An arginine stands on a helix of this archaeal ArsR-family transcriptional regulator, flanked by a serine and followed one turn later by a tyrosine. It offers a positive charge and several hydrogen-bond donors to the binder, an antibody Fv.

Target sequence: MSENMCGSETFDGIPEVPDEVGGMVERAGGIDKIVRGLPSEDVLTEKCQIFAALSSSVRLRIMYILAGADLCPSAIKVLTGMSESRISYHLDILEGAGLVKHGPWRRWRIYSLTEEGRAFMYASERSDANAI

Starting binder: VH: DVQLQESGPSLVKPSQTLSLTCSVTGDSISKGLWSWIRKFPGNRLEYMGYVDDYGETEYNPSLKSRISITRDTSKNQYYLDLNSVTTEDTATYYCANLLKDYWGQGTLVTVSA VL: DIVLTQSPATLSVTPGNSVSLSCRASQSVYNFLHWYQQKSHESPRLLIKYVNKLESGIPSRFSGSGSGTDFTLSINSVETEDFGMYFCQQILTDNPTFGGGTKLEIK

A model of the two together, with the target as the first chain:
């Protein structure tokens, strides 16, 4: 039976924690397995860069727009009401974070989400649906 | 071939307004983020702000109470007004479009009694 | 405001040797850091975007590294045209601040 009390007995090789927490650690395969499953500092830094780029409502809006279609900057201008130069500034930041990319299509420069960008938007869209 | 050229007085008295013009040739200022940057004695650079395609601005917060950046697309020029200057505003002033890596030659403005 | 501190203020080097210039941010700027060069009597020019992305036309002897708060511009085998000022710039915030600069000069 799990208990919600603080000050439980010492867990072997680990600082004092409640018995319930010790049991949770054991079910996860012990402390060593949990630590081995952690991402490297490089991976964590890369993820933080992505979140910093996404900590802007403007850049998030651009991401949602590009999740729906690959677009040129002038189309994004129409959809957002922002100047094309401000959109290009934000697209550069998103590209620097590895979330969008661009390529030629006929005479146009077309922006699309990268695989990393789509993965973040997929998770975000699932969170939006689950918020009901 | 795009050129940016700063113009204006090289000497301004304290408490006056520093006013500079950037003349742009080879490209239209009707689109772009058109900036002012200054370099102090001792070589420190300071971003001051920009004006965009709609004439809207973004300013360095430390300057926003006394800075104004405007443009005249018919003359292909944009402008810096810095109010209430002190000797600490002595610097070389550059016009620039950072996204395109366009820079003017810079103009030294000295603020002195 | 994010403060960028560049060191050393002046770096003397004999052409052919390699150097490293430091830029340290007062808080993490992740990878949102650019490097500029300004030669004597010239306008600044962009060298490197996002820590390590060399701009078109920049020689491969230039490289950048770092993340978060500590960044380095490296010049392998300095040439005489490389002398001048080097500035870092953060572009994380709407106020893209510059570092104080490092002067690279001939020894």
């Amino acid at each position: 039976m799990s208990e919600n009390m603080c000050g439980s007995e010492t867990f072997d090789g680990i600082p004092e924690v409640p018995d319930e927490v010790g049991g949770m650690v054991e079910r996860a395969g012990g402390i060593d397995k949990i630590v081995r499953g952690l991402p490297s500092e490089d991976v964590l830094t890369e993820k933080c860069q992505i979140f910093a780029a996404l900590s802007s409502s403007v850049r998030l809006r651009i991401m949602y727009i590009l999740a729906g279609a690959d677009l040129c900057p002038s189309a994004i201008k129409v959809l957002t009401g922002m100047s094309e130069s401000r959109i290009s500034y934000h697209l550069d930041i998103l590209e620097g974070a590895g979330l969008v990319k661009h390529g030629p299509w006929r005479r146009w420069r077309i922006y699309s989400l990268t695989e990393e960008g789509r993965a973040f938007m997929y998770a975000s869209e699932r969170s939006d649906a689950n918020a009901i | 071939d795009v050129q940016l050229q700063e113009s204006g007085p090289s000497l301004v008295k304290p408490s006056q307004t520093l006013s500079l013009t950037c003349s742009v040739t080879g490209d239209s200022i009707s689109k772009g983020l058109w900036s002012w940057i200054r370099k102090f004695p001792g070589n420190r650079l300071e971003y001051m702000g920009y004006v965009d395609d709609y004439g809207e601005t973004e300013y360095n917060p430390s300057l926003k109470s006394r800075i104004s950046i405007t443009r005249d697309t018919s003359k292909n020029q944009y402008y810096l007004d810095l109010n209430s200057v002190t000797t600490e505003d002595t610097a070389t002033y550059y016009c620039a479009n950072l996204l395109k890596d366009y820079w003017g030659q810079g103009t030294l403005v000295t603020v002195s009694a | 405001d994010i403060v960028l501190t560049q060191s050393p203020a002046t770096l003397s080097v004999t052409p052919g040797n390699s150097v490293s210039l430091s830029c340290r941010a007062s808080q993490s700027v992740y990878n949102f850091l650019h490097w500029y060069q300004q030669k004597s009597h010239e306008s600044p020019r962009l060298l490197i975007k996002y820590v390590n992305k060399l701009e078109s036309g920049i020689p491969s002897r230039f490289s950048g590294s770092g993340s978060g708060t500590d960044f380095t511009l490296s010049i392998n085998s300095v040439e005489t045209e490389d002398f001048g000022m080097y500035f870092c710039q953060q572009i994380l915030t709407d106020n893209p601040t510059f570092g104080g600069g490092t002067k690279l000069e001939i020894k």

All structures and binding outcomes here came from computation rather than experiment. HC and LC mark the binder's heavy and light chains, each numbered sequentially; residues without a prefix are the target's.

In the starting model, HC D52 and HC E58 formed salt bridges with that arginine, R86, while HC L33 and HC L99 rested against the tyrosine, Y89. The light chain covered C48 to A53 and D92 to G96. This design was the first running best.

## Design 1: HC L99D

HC L99D was predicted to weaken the interaction with the target. The CDR-H3 leucine had lain against Y89, and the mutant could not be placed reliably. A short, charged side chain probably made a poor partner for the aromatic ring.

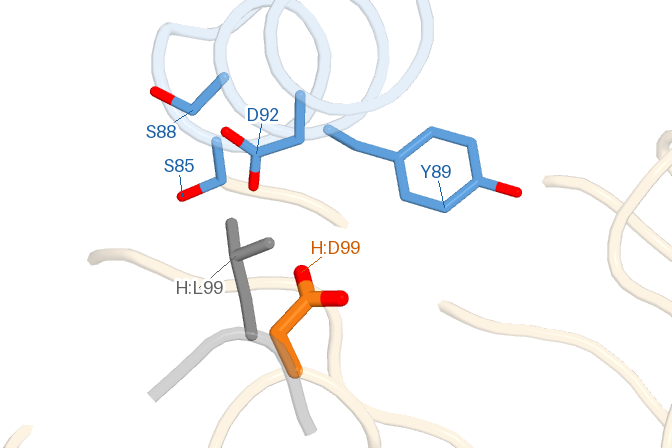
HC L99D near S85, Y89 and D92, with the old side chain gray, the new one orange and target residues blue. Each close-up shows one of several predicted models, with close polar atoms joined by dashes; the text follows the consensus of the predictions, so the two can differ.

## Design 2: HC D53I + LC Y30F + LC Y50N

Carrying HC D53I + LC Y30F + LC Y50N, the binder was expected to attach less firmly. HC D53 had hydrogen-bonded to S85 and the E84–S85 backbone, which an isoleucine side chain cannot do. LC Y50 had bonded to D92, and LC Y30 had covered C48, Q49 and A52. No dependable model emerged to separate the effects.

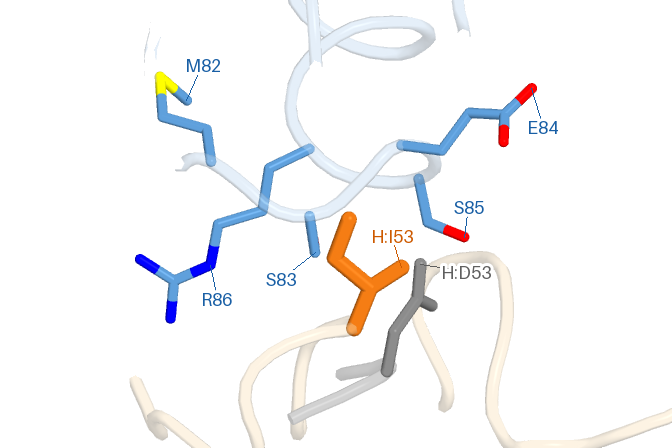
HC D53I beside S83, E84 and S85, laid onto the earlier pose.

## Design 3: HC L33E + LC Y30Q + LC N31T

For HC L33E + LC Y30Q + LC N31T, computed affinity declined from the running best. HC L33 had touched S85 and Y89, and both light-chain residues had touched Q49. The new binding mode was uncertain, but trading a leucine and an aromatic ring for polar groups may have cost packing.

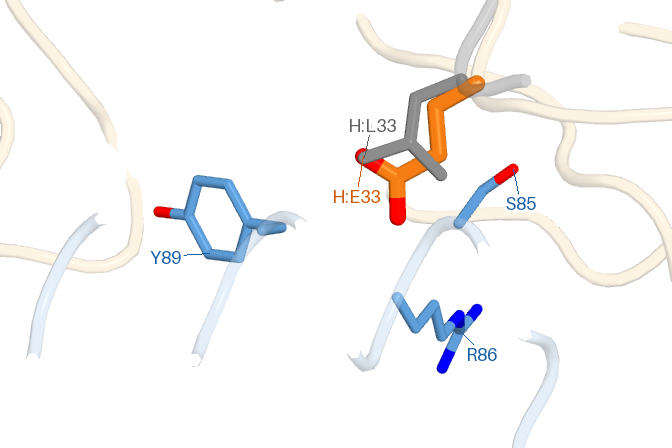
HC L33E near S85, R86 and Y89, laid onto the earlier pose.

## Design 4: HC D53Q + LC Y30F + LC F32M

HC D53Q + LC Y30F + LC F32M weakened the modelled interaction and left its geometry unresolved. LC F32 had rested on A53 and I93, where flexible methionine may fit less well. Glutamine is longer than HC D53 and uncharged, so it may have missed the E84–S85 backbone. Designs 2 and 4 both replaced that aspartate, but also shared LC Y30F, leaving the cause open.

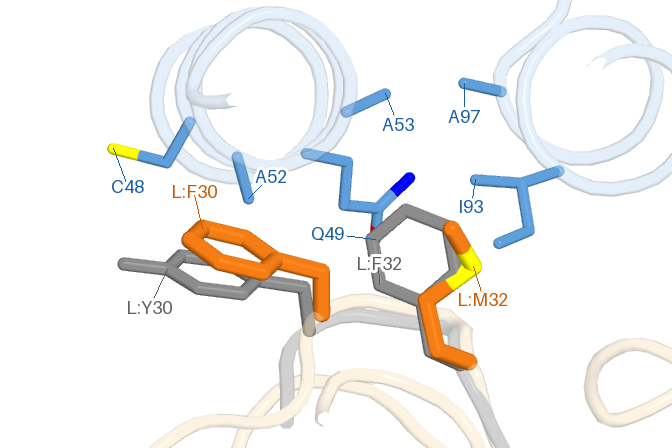
LC F32M and LC Y30F near Q49, A52, A53 and I93, laid onto the earlier pose.

## Design 5: LC P96K

With LC P96K, the binder was predicted to attach more firmly. The CDR-L3 proline had made no lasting contact, whereas lysine hydrogen-bonded to Y89, probably thanks to its reach and terminal amine. HC L98 also met Y89, HC L99 met S85, and the HC T57 backbone bonded to R86. The HC E58–R86 salt bridge and the bond from LC Y50 to the D92 backbone were lost. This became the running best.

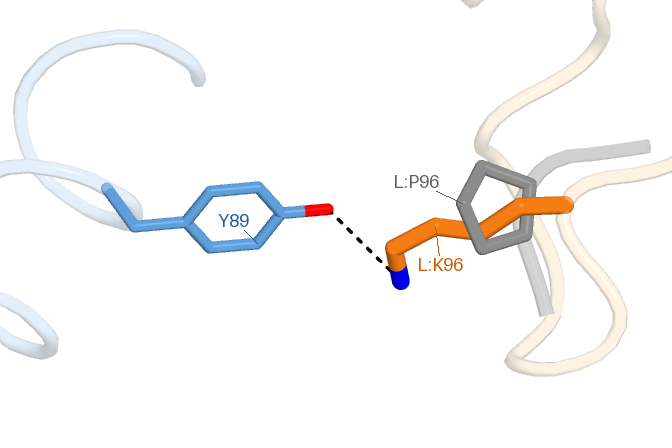
LC P96K beside Y89.

## Design 6: HC Y50K + HC D52L + HC L98Y

Predicted affinity for HC Y50K + HC D52L + HC L98Y fell far below the running best. HC Y50 had hydrogen-bonded to R86, HC D52 had engaged both R86 and S83, and HC L98 had touched Y89. No reliable pose was found. Removing an acid while adding a positive charge beside the arginine plausibly contributed.

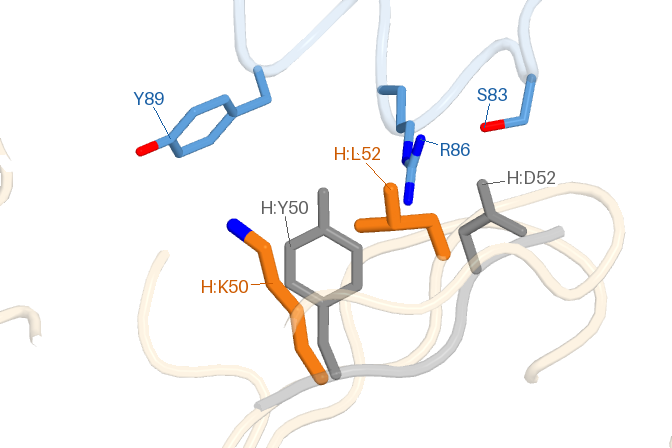
HC D52L and HC Y50K near S83, R86 and Y89, laid onto the earlier pose.

## Design 7: HC E56D + LC V51A + LC K96P

HC E56D + LC V51A + LC K96P greatly weakened the computed interaction. HC E56 had formed a salt bridge with R86, which the shorter aspartate only grazed. LC position 51 made no steady contact in either form. Restoring proline removed the hydrogen bond to Y89 and reversed the other contact changes of design 5, so the loss cannot be assigned to the shortened acid alone.

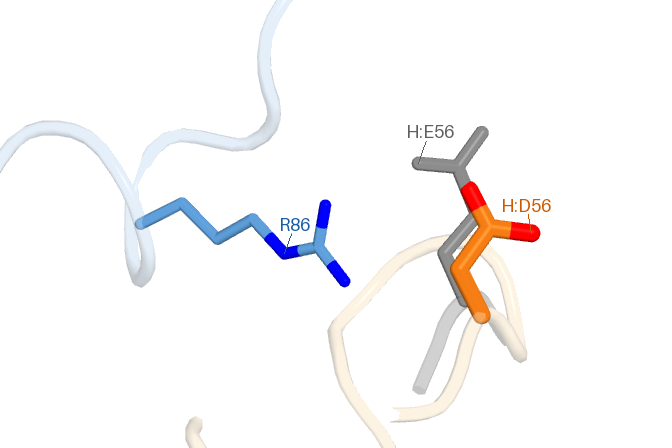
HC E56D beside R86.

## Design 8: LC N31W

Carrying LC N31W, the binder was expected to hold far less firmly. The CDR-L1 asparagine had touched Q49 and hydrogen-bonded to the G96 backbone. The mutant had no trustworthy pose; tryptophan was probably too bulky for this polar contact between helices.

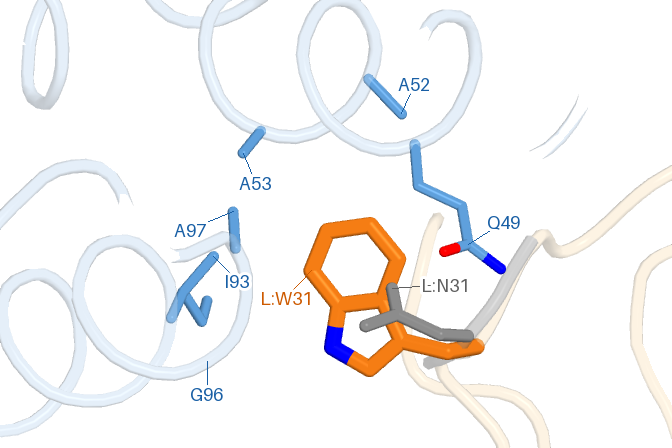
LC N31W among Q49, A52, I93 and G96.

## Design 9: HC Y54D + HC L99M + LC S28N

HC Y54D + HC L99M + LC S28N improved on the running best in predicted affinity. HC Y54 had lain against M82 and S83; aspartate only brushed S83 and K77, though its charge complemented that lysine. HC M99 stayed on Y89 and touched D92 instead of S85, while LC N28, like the serine, made no steady contact.

The HC Y50–R86 bond disappeared, as did the HC L98–Y89 and LC Y30–Q49 contacts. The contacts did not readily explain the gain. All three mutations were carried forward.

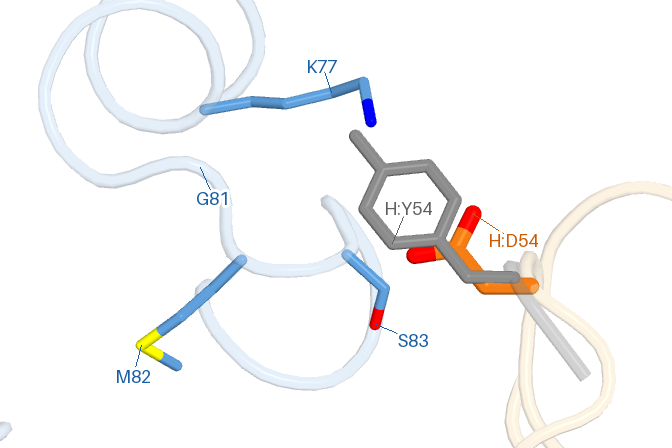
HC Y54D near K77, M82 and S83.

## Design 10: LC Y30N + LC F32Y + LC I91T

LC Y30N + LC F32Y + LC I91T strengthened the modelled interaction. LC N30 exchanged the tyrosine's packing on C48 and A52 for contact with Q49 and a hydrogen bond to its backbone. LC Y32 kept the ring against I93 and added bonds to the side chain and backbone of D92. LC T91 bonded to Y89 through its own backbone, where isoleucine had scarcely made contact.

The binder also shifted: HC Y50 and HC E58 regained R86, HC L33 and HC M99 left Y89, and LC N31 left Q49. The added polar contacts may together have outweighed the lost packing. This became the running best.

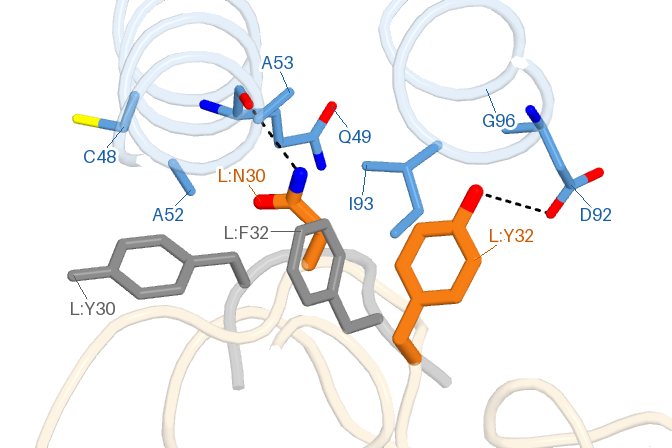
LC F32Y and LC Y30N near Q49, A52, D92 and I93.

## Design 11: HC D54Y + LC N28S + LC Y32F

With HC D54Y + LC N28S + LC Y32F, predicted attachment was much weaker, and no convincing pose remained. In the running best, HC D54 had formed a salt bridge with K77, LC N28 had touched A52, and LC Y32 had bonded to D92. These reversions removed both the acid and the tyrosine hydroxyl, suggesting that the starting residues, as a set, suited the shifted interface poorly.

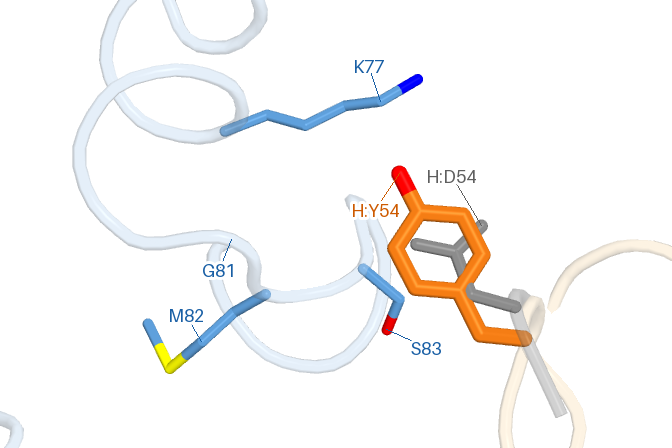
HC D54Y near K77, M82 and S83.

## Design 12: LC D94K

For LC D94K, computed affinity dropped sharply. The CDR-L3 aspartate had only skimmed Y89 and H90, yet the lysine mutant could not be placed with confidence. Repulsion from nearby R86 is a plausible explanation: even a residue with little direct contact feels the local charge.

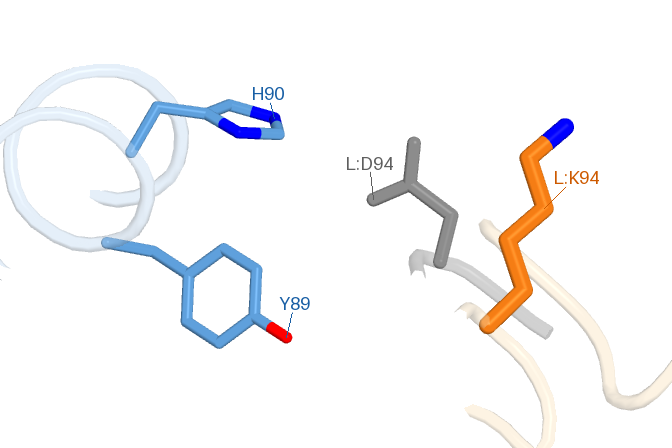
LC D94K near Y89 and H90.

## Design 13: LC D94E

LC D94E was predicted to strengthen the interaction. Where aspartate had hardly reached the target, glutamate lay against R86, Y89 and H90, forming a salt bridge with R86 and a hydrogen bond to H90. LC Y32 lost its bond to the D92 side chain. Alongside design 12, this suggested that the position needed both negative charge and the reach of an extra methylene. The mutation joined the running best.

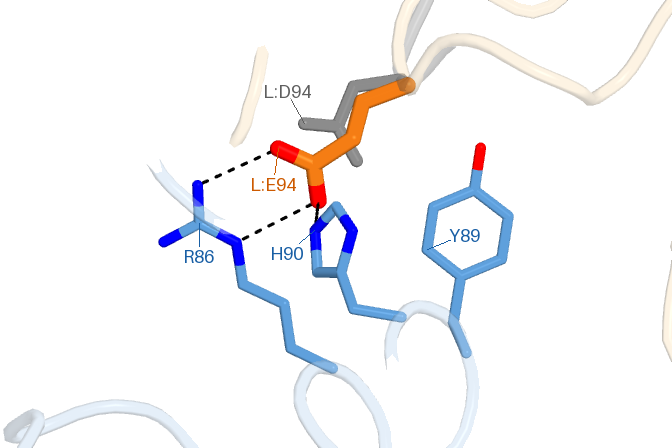
LC D94E beside R86, Y89 and H90.

## Design 14: HC Y50V + HC E58Y + LC K96I

Carrying HC Y50V + HC E58Y + LC K96I, the binder was expected to attach far less firmly. The hydrogen bond from HC Y50 and the salt bridge from HC E58, both to R86, vanished, as did the packing of LC K96 on Y89. None of the replacements held a steady contact. A new bond from the LC E94 backbone to Y89 apparently could not compensate.

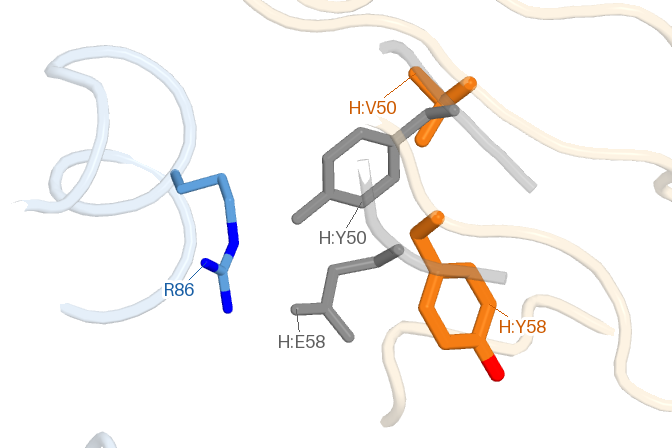
HC E58Y and HC Y50V around R86.

## Design 15: LC Y32S

LC Y32S lowered predicted affinity relative to the running best. Tyrosine had rested on I93 and bonded to the D92 backbone; serine barely reached I93. LC N30 lost its bond to Q49 and LC E94 its packing on H90, although LC N28 gained contact with C48 and Q49. A hydroxyl seemed insufficient without the ring to position it.

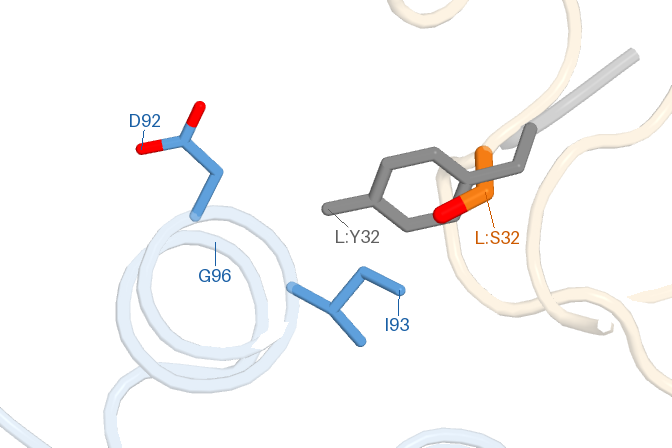
LC Y32S near D92, I93 and G96.

## What the target asks of a binder

Design 13 was the best overall, with a confidently modelled interface and far stronger predicted binding than the start. It carried HC Y54D + HC L99M + LC S28N + LC Y30N + LC F32Y + LC I91T + LC D94E + LC P96K.

Final binder: VH: DVQLQESGPSLVKPSQTLSLTCSVTGDSISKGLWSWIRKFPGNRLEYMGYVDDDGETEYNPSLKSRISITRDTSKNQYYLDLNSVTTEDTATYYCANLMKDYWGQGTLVTVSA VL: DIVLTQSPATLSVTPGNSVSLSCRASQNVNNYLHWYQQKSHESPRLLIKYVNKLESGIPSRFSGSGSGTDFTLSINSVETEDFGMYFCQQTLTENKTFGGGTKLEIK

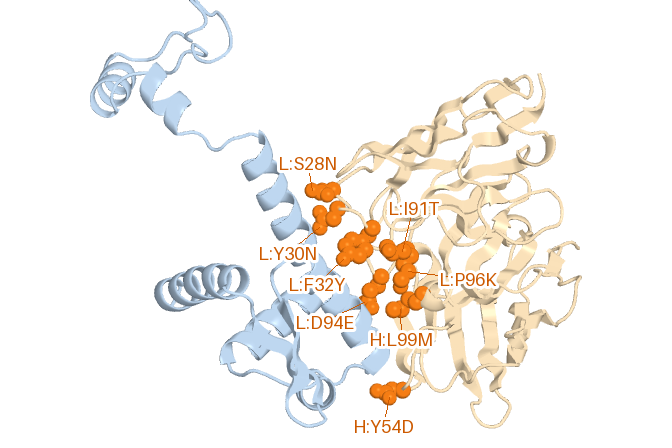
The final complex, with the target pale blue, the binder pale orange and side chains that differ from the start as orange spheres.

The predictions favored surrounding R86 with acids and hydrogen-bond partners: glutamates at LC 94 and HC 58, and tyrosine at HC 50. Aspartates at HC 52, 53 and 54 served S83 to S85 and K77. Y89 was held by lysine at LC 96 and the backbone of LC 91 to 93. Tyrosine at LC 32 spanned D92 and I93, while asparagines at LC 28 and 30 met A52 and Q49. The single mutations gave the clearest support, for LC K96, LC E94 and LC Y32.

The predictions disfavored lysine at LC 94, tryptophan at LC 31, serine at LC 32 and, in the starting pose, aspartate at HC 99. Combinations that stripped R86 of its partners fared especially poorly. Above all, the models favored negative charge that reached the arginine, with long side chains bringing polar groups to the neighboring helix surface.